The target is the bacterial transcription elongation factor GreA: MNKHKHEVTPEGFKKLEEELKKLKTVDRPAIVKRMAEARELGDLSENADYHDAREQLAFLEGRIQEVEAMIKNAQVVNVKTGGDTVQMGSKIDLTVAGKKINFEIVGVNEGDPTQGKISSESPVGSSLIGRRKGEVVEVKTPGGIVKYKIEAVK

The starting design is a 78-residue helical minibinder: SDEDDKLEKIAILFLMQYGYHPYVVRFVKLVERALEKGDKRALKKALSGIVNAAKKALPDKKFREDLKKIVEELEKSQ

Binder helix 1 lies across a hydrophobic patch formed by target Val96, Ile101, Phe103, Ile118, Val124 and Tyr148. Two target loops flank it: Gly111 to Thr114 meets binder helices 1 and 4, and Thr141 to Gly143 meets helix 2. All structures and binding effects here are computed predictions, not experimental findings. Each variant is compared with the parent sequence, meaning the best design so far.

## Variant 1: D66L

Taken alone, D66L is predicted to bind less tightly than the parent sequence. Asp66, on binder helix 4, sits near the like charge of target Asp112 but also rests against Pro113. Leucine removes the repulsion and loses the packing. Binder Ile10 and Lys62 also let go of that loop, so the losses probably outweigh the relief.

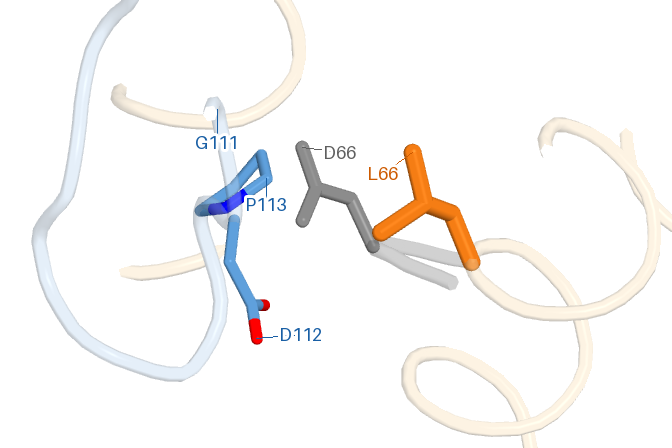
D66L, with the old side chain gray, the new one orange, and target Gly111, Asp112 and Pro113 blue. Dashes in these pictures mark polar contacts in a single prediction; the text counts only contacts that most of the models share.

## Variant 2: Q17V

Carrying Q17V, the binder is modelled to bind far worse. Gln17, on helix 1, hydrogen-bonds to the backbone of target Ser119. Valine keeps the contact with target Pro113, but its side chain cannot make that bond. The pose shifts and other helix 1 contacts fall away, suggesting that glutamine holds the helix in register.

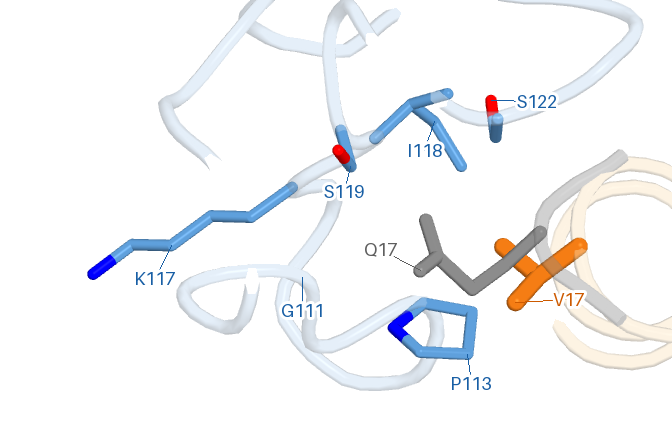
Q17V among target Pro113, Ile118, Ser119 and Ser122.

## Variant 3: K9I/F14L/Y20D/D66E

Introduce K9I/F14L/Y20D/D66E and predicted binding hardly moves. Binder Ile9 and Leu14 still meet target Ile101 and Pro113, respectively, while Asp20 keeps only target Pro142 and Glu66 has no lasting partner. In the shifted pose, helix 2 loses contacts and binder Met16 gains a backbone hydrogen bond with target Val124. Gains and losses may cancel, and the parent sequence stays.

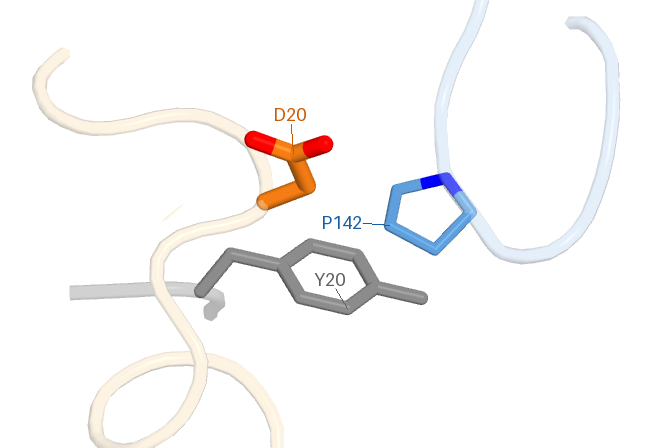
Y20D beside target Pro142, with the old binder laid onto the new pose.

## Variant 4: M16E

M16E is computed to lower affinity sharply. Met16, on binder helix 1, nestles among target Phe103, Ile118, Val124 and Tyr148. With glutamate there, no reliable pose emerges, probably because burying a carboxylate among hydrophobic side chains is so costly.

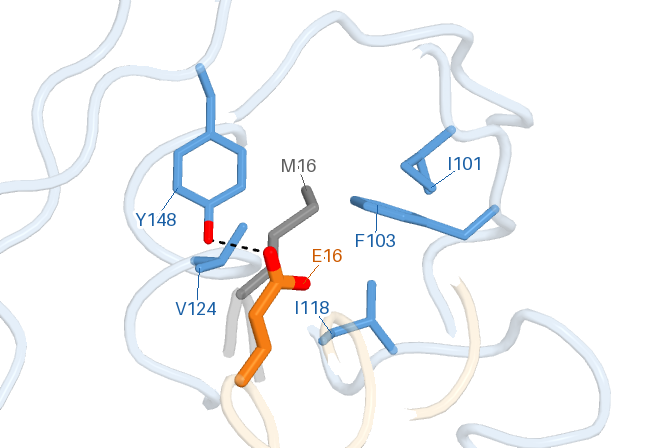
M16E with target Ile101, Phe103, Ile118, Val124 and Tyr148.

## Variant 5: I10M

For I10M, the prediction is no real difference. Either side chain reaches from helix 1 to target Thr114. Binder Phe14 slips off target Pro113 at no apparent net cost, and the change is not kept.

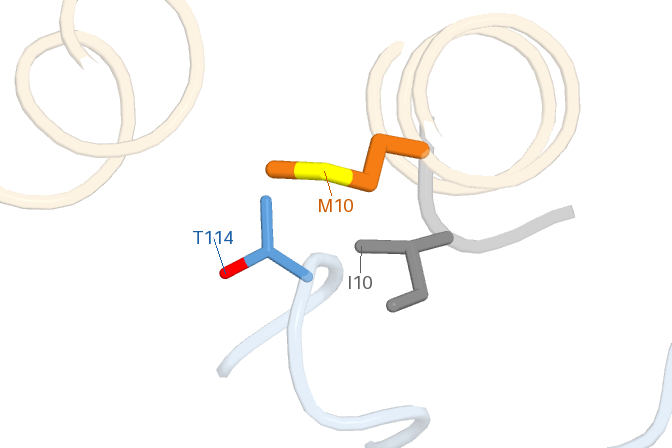
I10M next to target Thr114.

## Variant 6: V28W

With V28W, the modelled binder performs like the parent sequence. Val28, on helix 2, touches target Pro142, and tryptophan extends that to Thr141 and Gly143. Binder Glu32, however, loses its hydrogen bond to target Thr141, and binder Tyr18 leaves target Pro113. The larger ring seems merely to trade contacts, so valine stays.

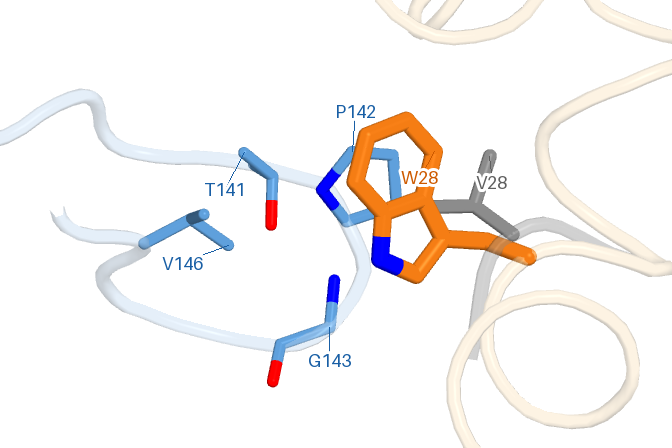
V28W with target Thr141, Pro142, Gly143 and Val146.

## Variant 7: Y20K

On its own, Y20K is predicted to tighten binding, and it is carried forward. Tyr20, in the loop after binder helix 1, contacts target Pro123, Thr141 and Pro142 and hydrogen-bonds to the Lys140 backbone. Lysine keeps only Pro123. Binder Met16 gains the backbone bond with target Val124, which may help, but that bond also appears in variant 3, so the contacts explain the gain only partly.

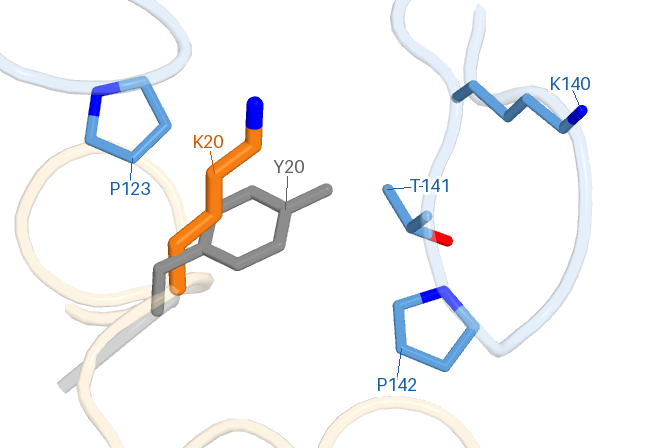
Y20K near target Pro123, Lys140, Thr141 and Pro142.

## Variant 8: I12W/K61Y

Carrying I12W/K61Y, the binder is expected to bind better, and both changes are kept. On helix 1, Trp12 retains target Val96 and Ile101 and exchanges Lys99 for Ala97 and Val146, covering more hydrophobic surface. On helix 4, Tyr61 replaces a lysine lying near the like charge of target Lys22, and leans on target Arg63. Either change could be responsible.

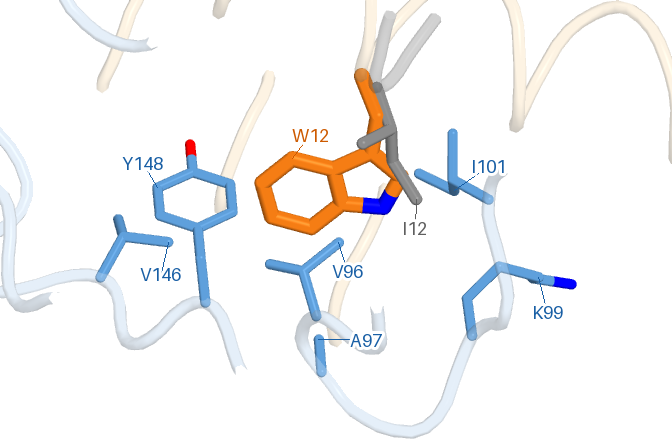
I12W among target Val96, Ala97, Lys99, Ile101 and Val146.

## Variant 9: W12M/M16I/L58Y/E73Q

Introduce W12M/M16I/L58Y/E73Q and you get a steep decline in predicted binding. Binder Met12 does not reach target Ala97 or Val146, and the branched Ile16 loses target Leu94 and the backbone bond with Val124. Binder positions 58 and 73 give up only glancing contacts. I suspect poorer filling of the hydrophobic patch, though no change is isolated.

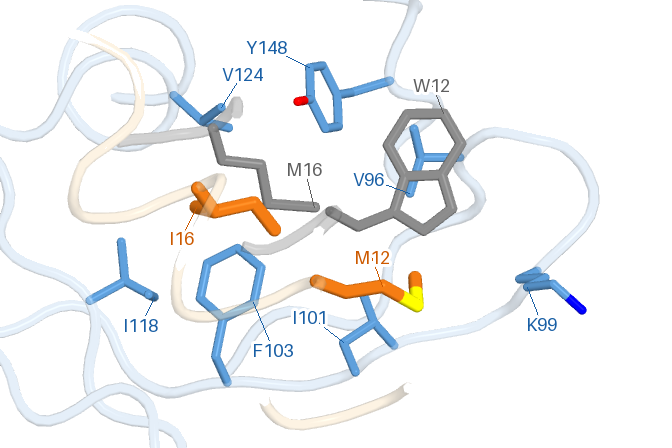
M16I and W12M with target Val96, Ile101, Phe103, Val124 and Tyr148.

## Variant 10: F14L

F14L is computed to preserve affinity and is not adopted. Phe14, on binder helix 1, lies against target Pro113, which leucine only grazes. Binder Met16 picks up a backbone hydrogen bond to target Ser122 while some flanking contacts lapse. The ring appears dispensable.

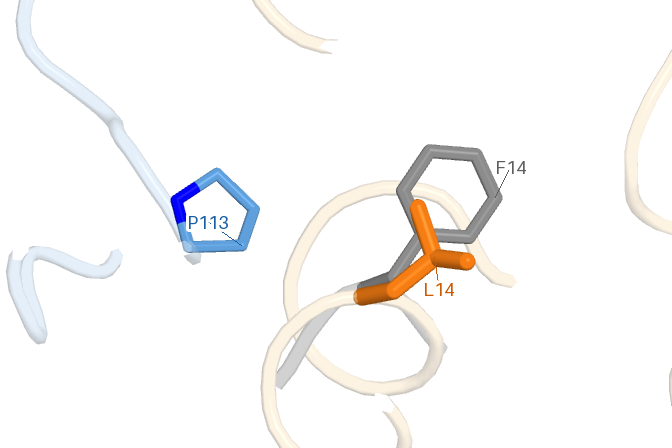
F14L beside target Pro113.

## Variant 11: I10P/L58F

For I10P/L58F, the prediction is much weaker binding. Binder Pro10 still touches target Thr114, and Phe58, in a binder loop, finds target Gln56. Despite some new contacts, binder Trp12 loses target Val146 and Glu32 loses target Thr141. Proline lacks the amide hydrogen a helix needs and may distort helix 1, but Phe58 could share the blame.

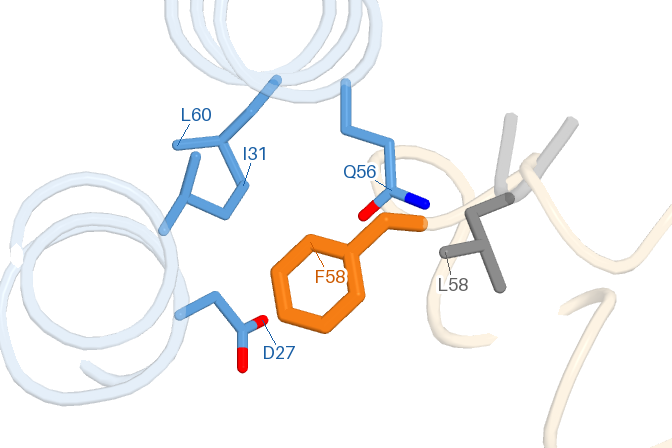
L58F with target Asp27, Ile31, Gln56 and Leu60, the old binder laid onto the new pose.

## Variant 12: M16R/Y18H

With M16R/Y18H, the modelled binder falls far short of the parent sequence and has no dependable pose. Before the changes, binder Met16 fills the hydrophobic patch and Tyr18 rests on target Pro113. A charge at position 16 is the likely problem, as with glutamate, although histidine may contribute.

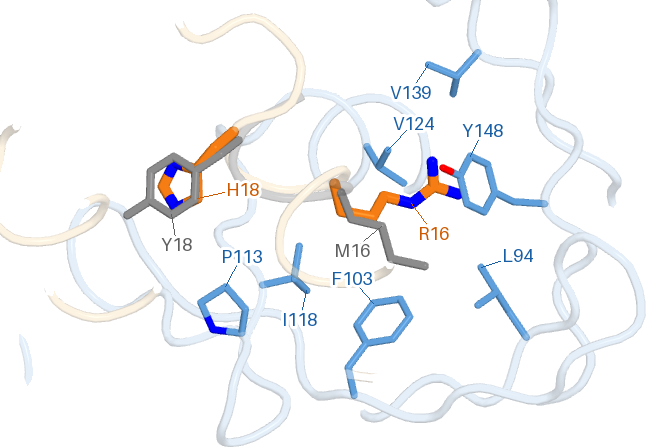
M16R and Y18H laid onto the earlier pose, with target Leu94, Phe103, Pro113, Val124 and Tyr148.

## Variant 13: K6R/P59S

Taken together, K6R/P59S is predicted to bind more tightly, and it becomes the parent sequence. Lys6, on binder helix 1, has no stable partner, whereas arginine hydrogen-bonds to the backbone of target Thr114. In the binder loop, Ser59 gives up proline's faint contact with target Phe59. The new bond is the visible candidate, but a freer loop might also matter.

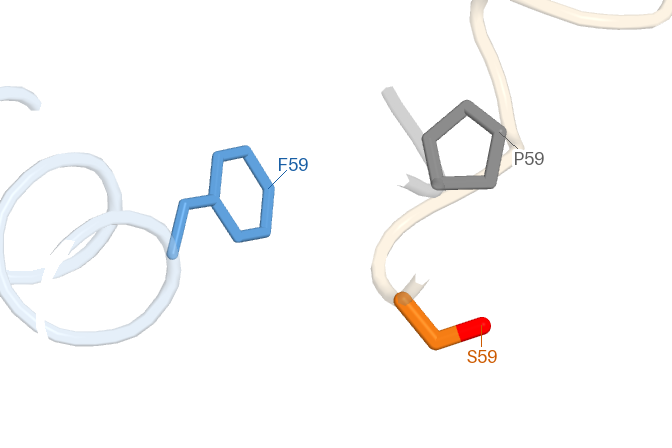
P59S near target Phe59.

## Variant 14: S48R/R64Q

Carrying S48R/R64Q, the binder is expected to bind much as before. Neither position 48 on helix 3 nor position 64 on helix 4 holds onto the target with either side chain, which fits the result. The pair is set aside.

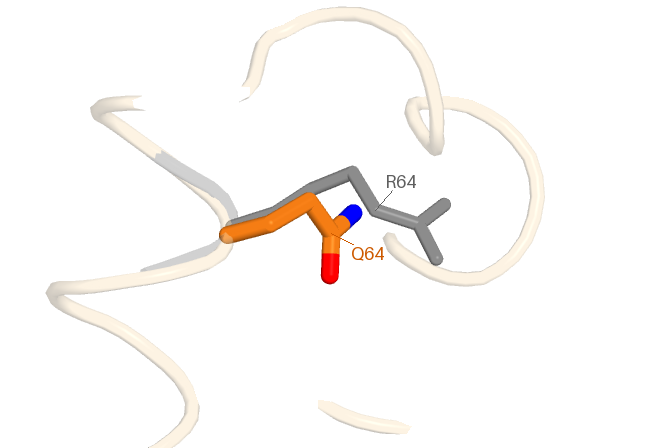
R64Q, with the old binder laid onto the new pose and no target residue close enough to draw.

## Variant 15: D5E/S59N/R64Q/L67A

Introduce D5E/S59N/R64Q/L67A and predicted binding improves, so all four changes go forward. Binder Gln64 now lies against target Phe59, and Met16 adds target Ile101. Binder Glu5, Asn59 and Ala67 make no persistent target contact. Since R64Q brings no gain in variant 14, its neighbors may be resettling helix 4, but the contacts do not establish a cause.

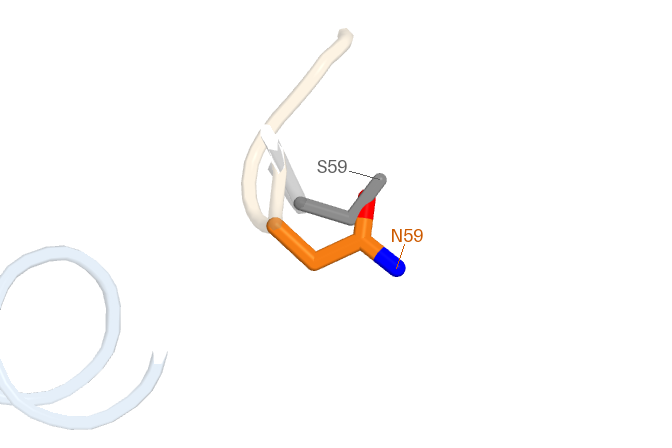
S59N, with no target residue close enough to draw.

## Variant 16: L13Y/M16Y

L13Y/M16Y is computed to lower affinity severely, leaving no trustworthy pose. Binder Leu13 fits among target Ile101, Phe103, Pro113 and Ile118, one helical turn from Met16. Two rigid rings with polar tips probably overfill this central surface, though their effects cannot be separated.

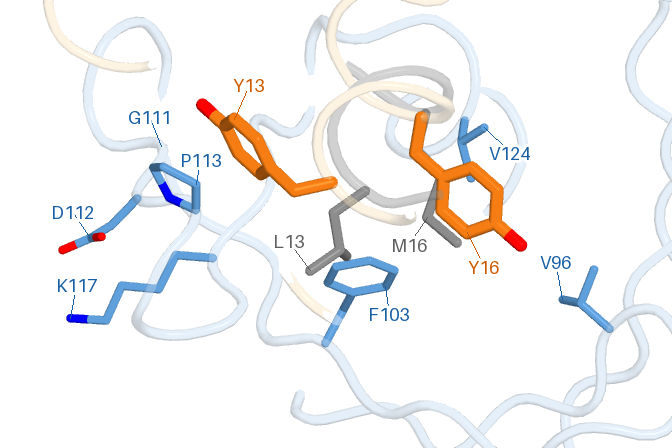
M16Y and L13Y with target Val96, Phe103, Pro113 and Val124.

## Variant 17: R6T/Y61K

For R6T/Y61K, the prediction is little difference, and the parent sequence stands. Binder Thr6 lacks arginine's bond to target Thr114, and Lys61 lacks tyrosine's packing against target Phe59 and Arg63. Neither interaction looks essential here, which cautions against crediting Arg6 alone for variant 13.

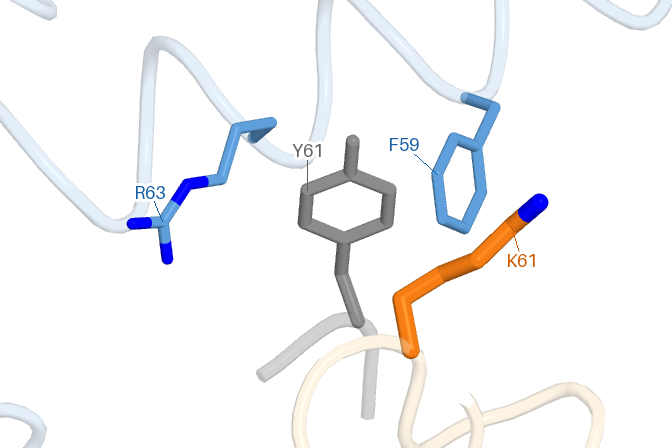
Y61K with target Phe59 and Arg63.

## Variant 18: Y61K

With Y61K alone, the modelled binder performs like the parent sequence, so tyrosine stays. Lysine loses the same packing and sits near the positive charge of target Lys22, without a clear penalty. This points toward Trp12 as the useful change in variant 8, although the background now differs.

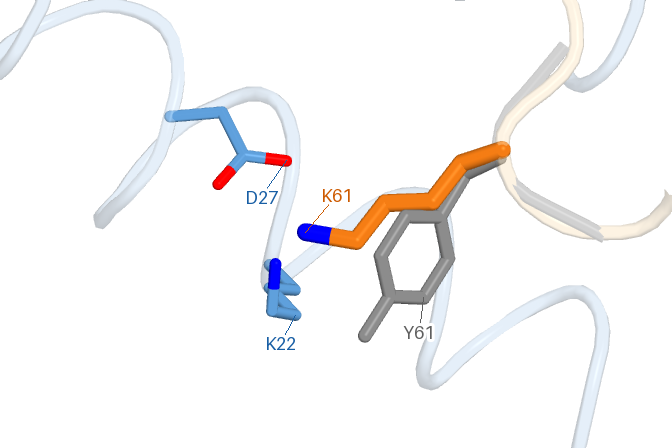
Y61K with target Lys22 and Asp27, the old binder laid onto the new pose.

## Variant 19: E32P

By itself, E32P is predicted to bind far less tightly. Glu32, on binder helix 2, both touches and hydrogen-bonds to target Thr141, and proline does neither. Variant 6 loses that bond without a net cost, so disruption of the helix probably accounts for much of the damage.

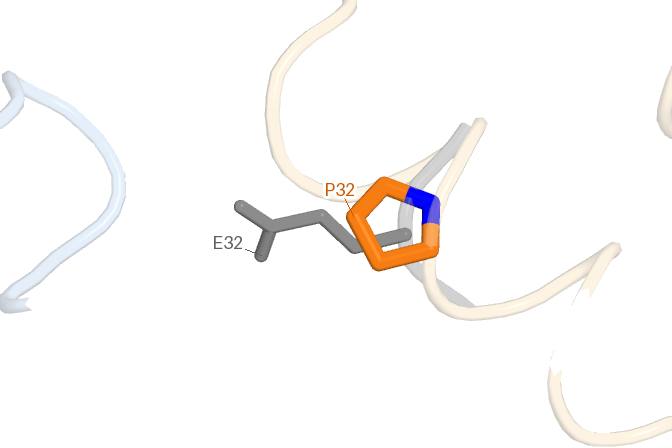
E32P, with the old binder laid onto the new pose and no target residue close enough to draw.

## What the target wants

The best design is variant 15, which carries D5E/K6R/I12W/Y20K/P59N/K61Y/R64Q/L67A and is predicted to bind far better than the start: SDEDERLEKIAWLFLMQYGKHPYVVRFVKLVERALEKGDKRALKKALSGIVNAAKKALNDYKFQEDAKKIVEELEKSQ

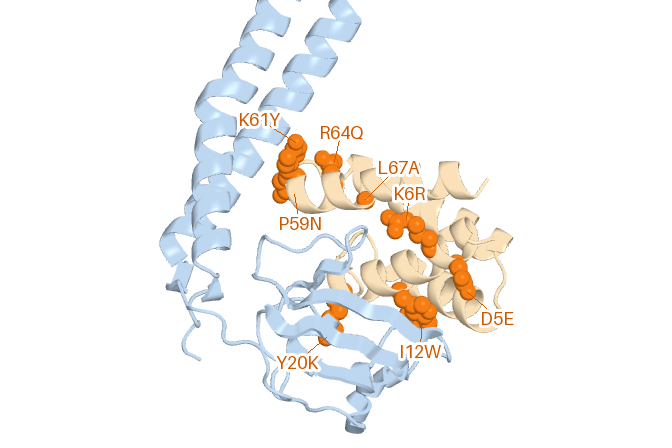
The final complex, with the target pale blue, the binder pale orange and side chains that differ from the start as orange spheres.

The predictions favor an interface built on binder helix 1. Leu13 and the flexible, uncharged Met16 fill the hydrophobic patch around target Phe103, while a large aromatic at position 12 reaches target Ala97 and Val146. Beside them, binder Gln17 supplies a hydrogen bond to the target Ser119 backbone.

At the edges of the binder, the predictions prefer lysine to tyrosine at position 20 and aspartate to leucine at 66, despite the nearby like charge. Positions 6, 14, 28 and 61 tolerate the alternatives tried, and position 10 accepts methionine. They argue against a charge at 16, loss of the polar side chain at 17, and proline in the contacting helices. Branching at 16 and tyrosines at 13 and 16 also look worth avoiding, though that evidence comes only from combined changes.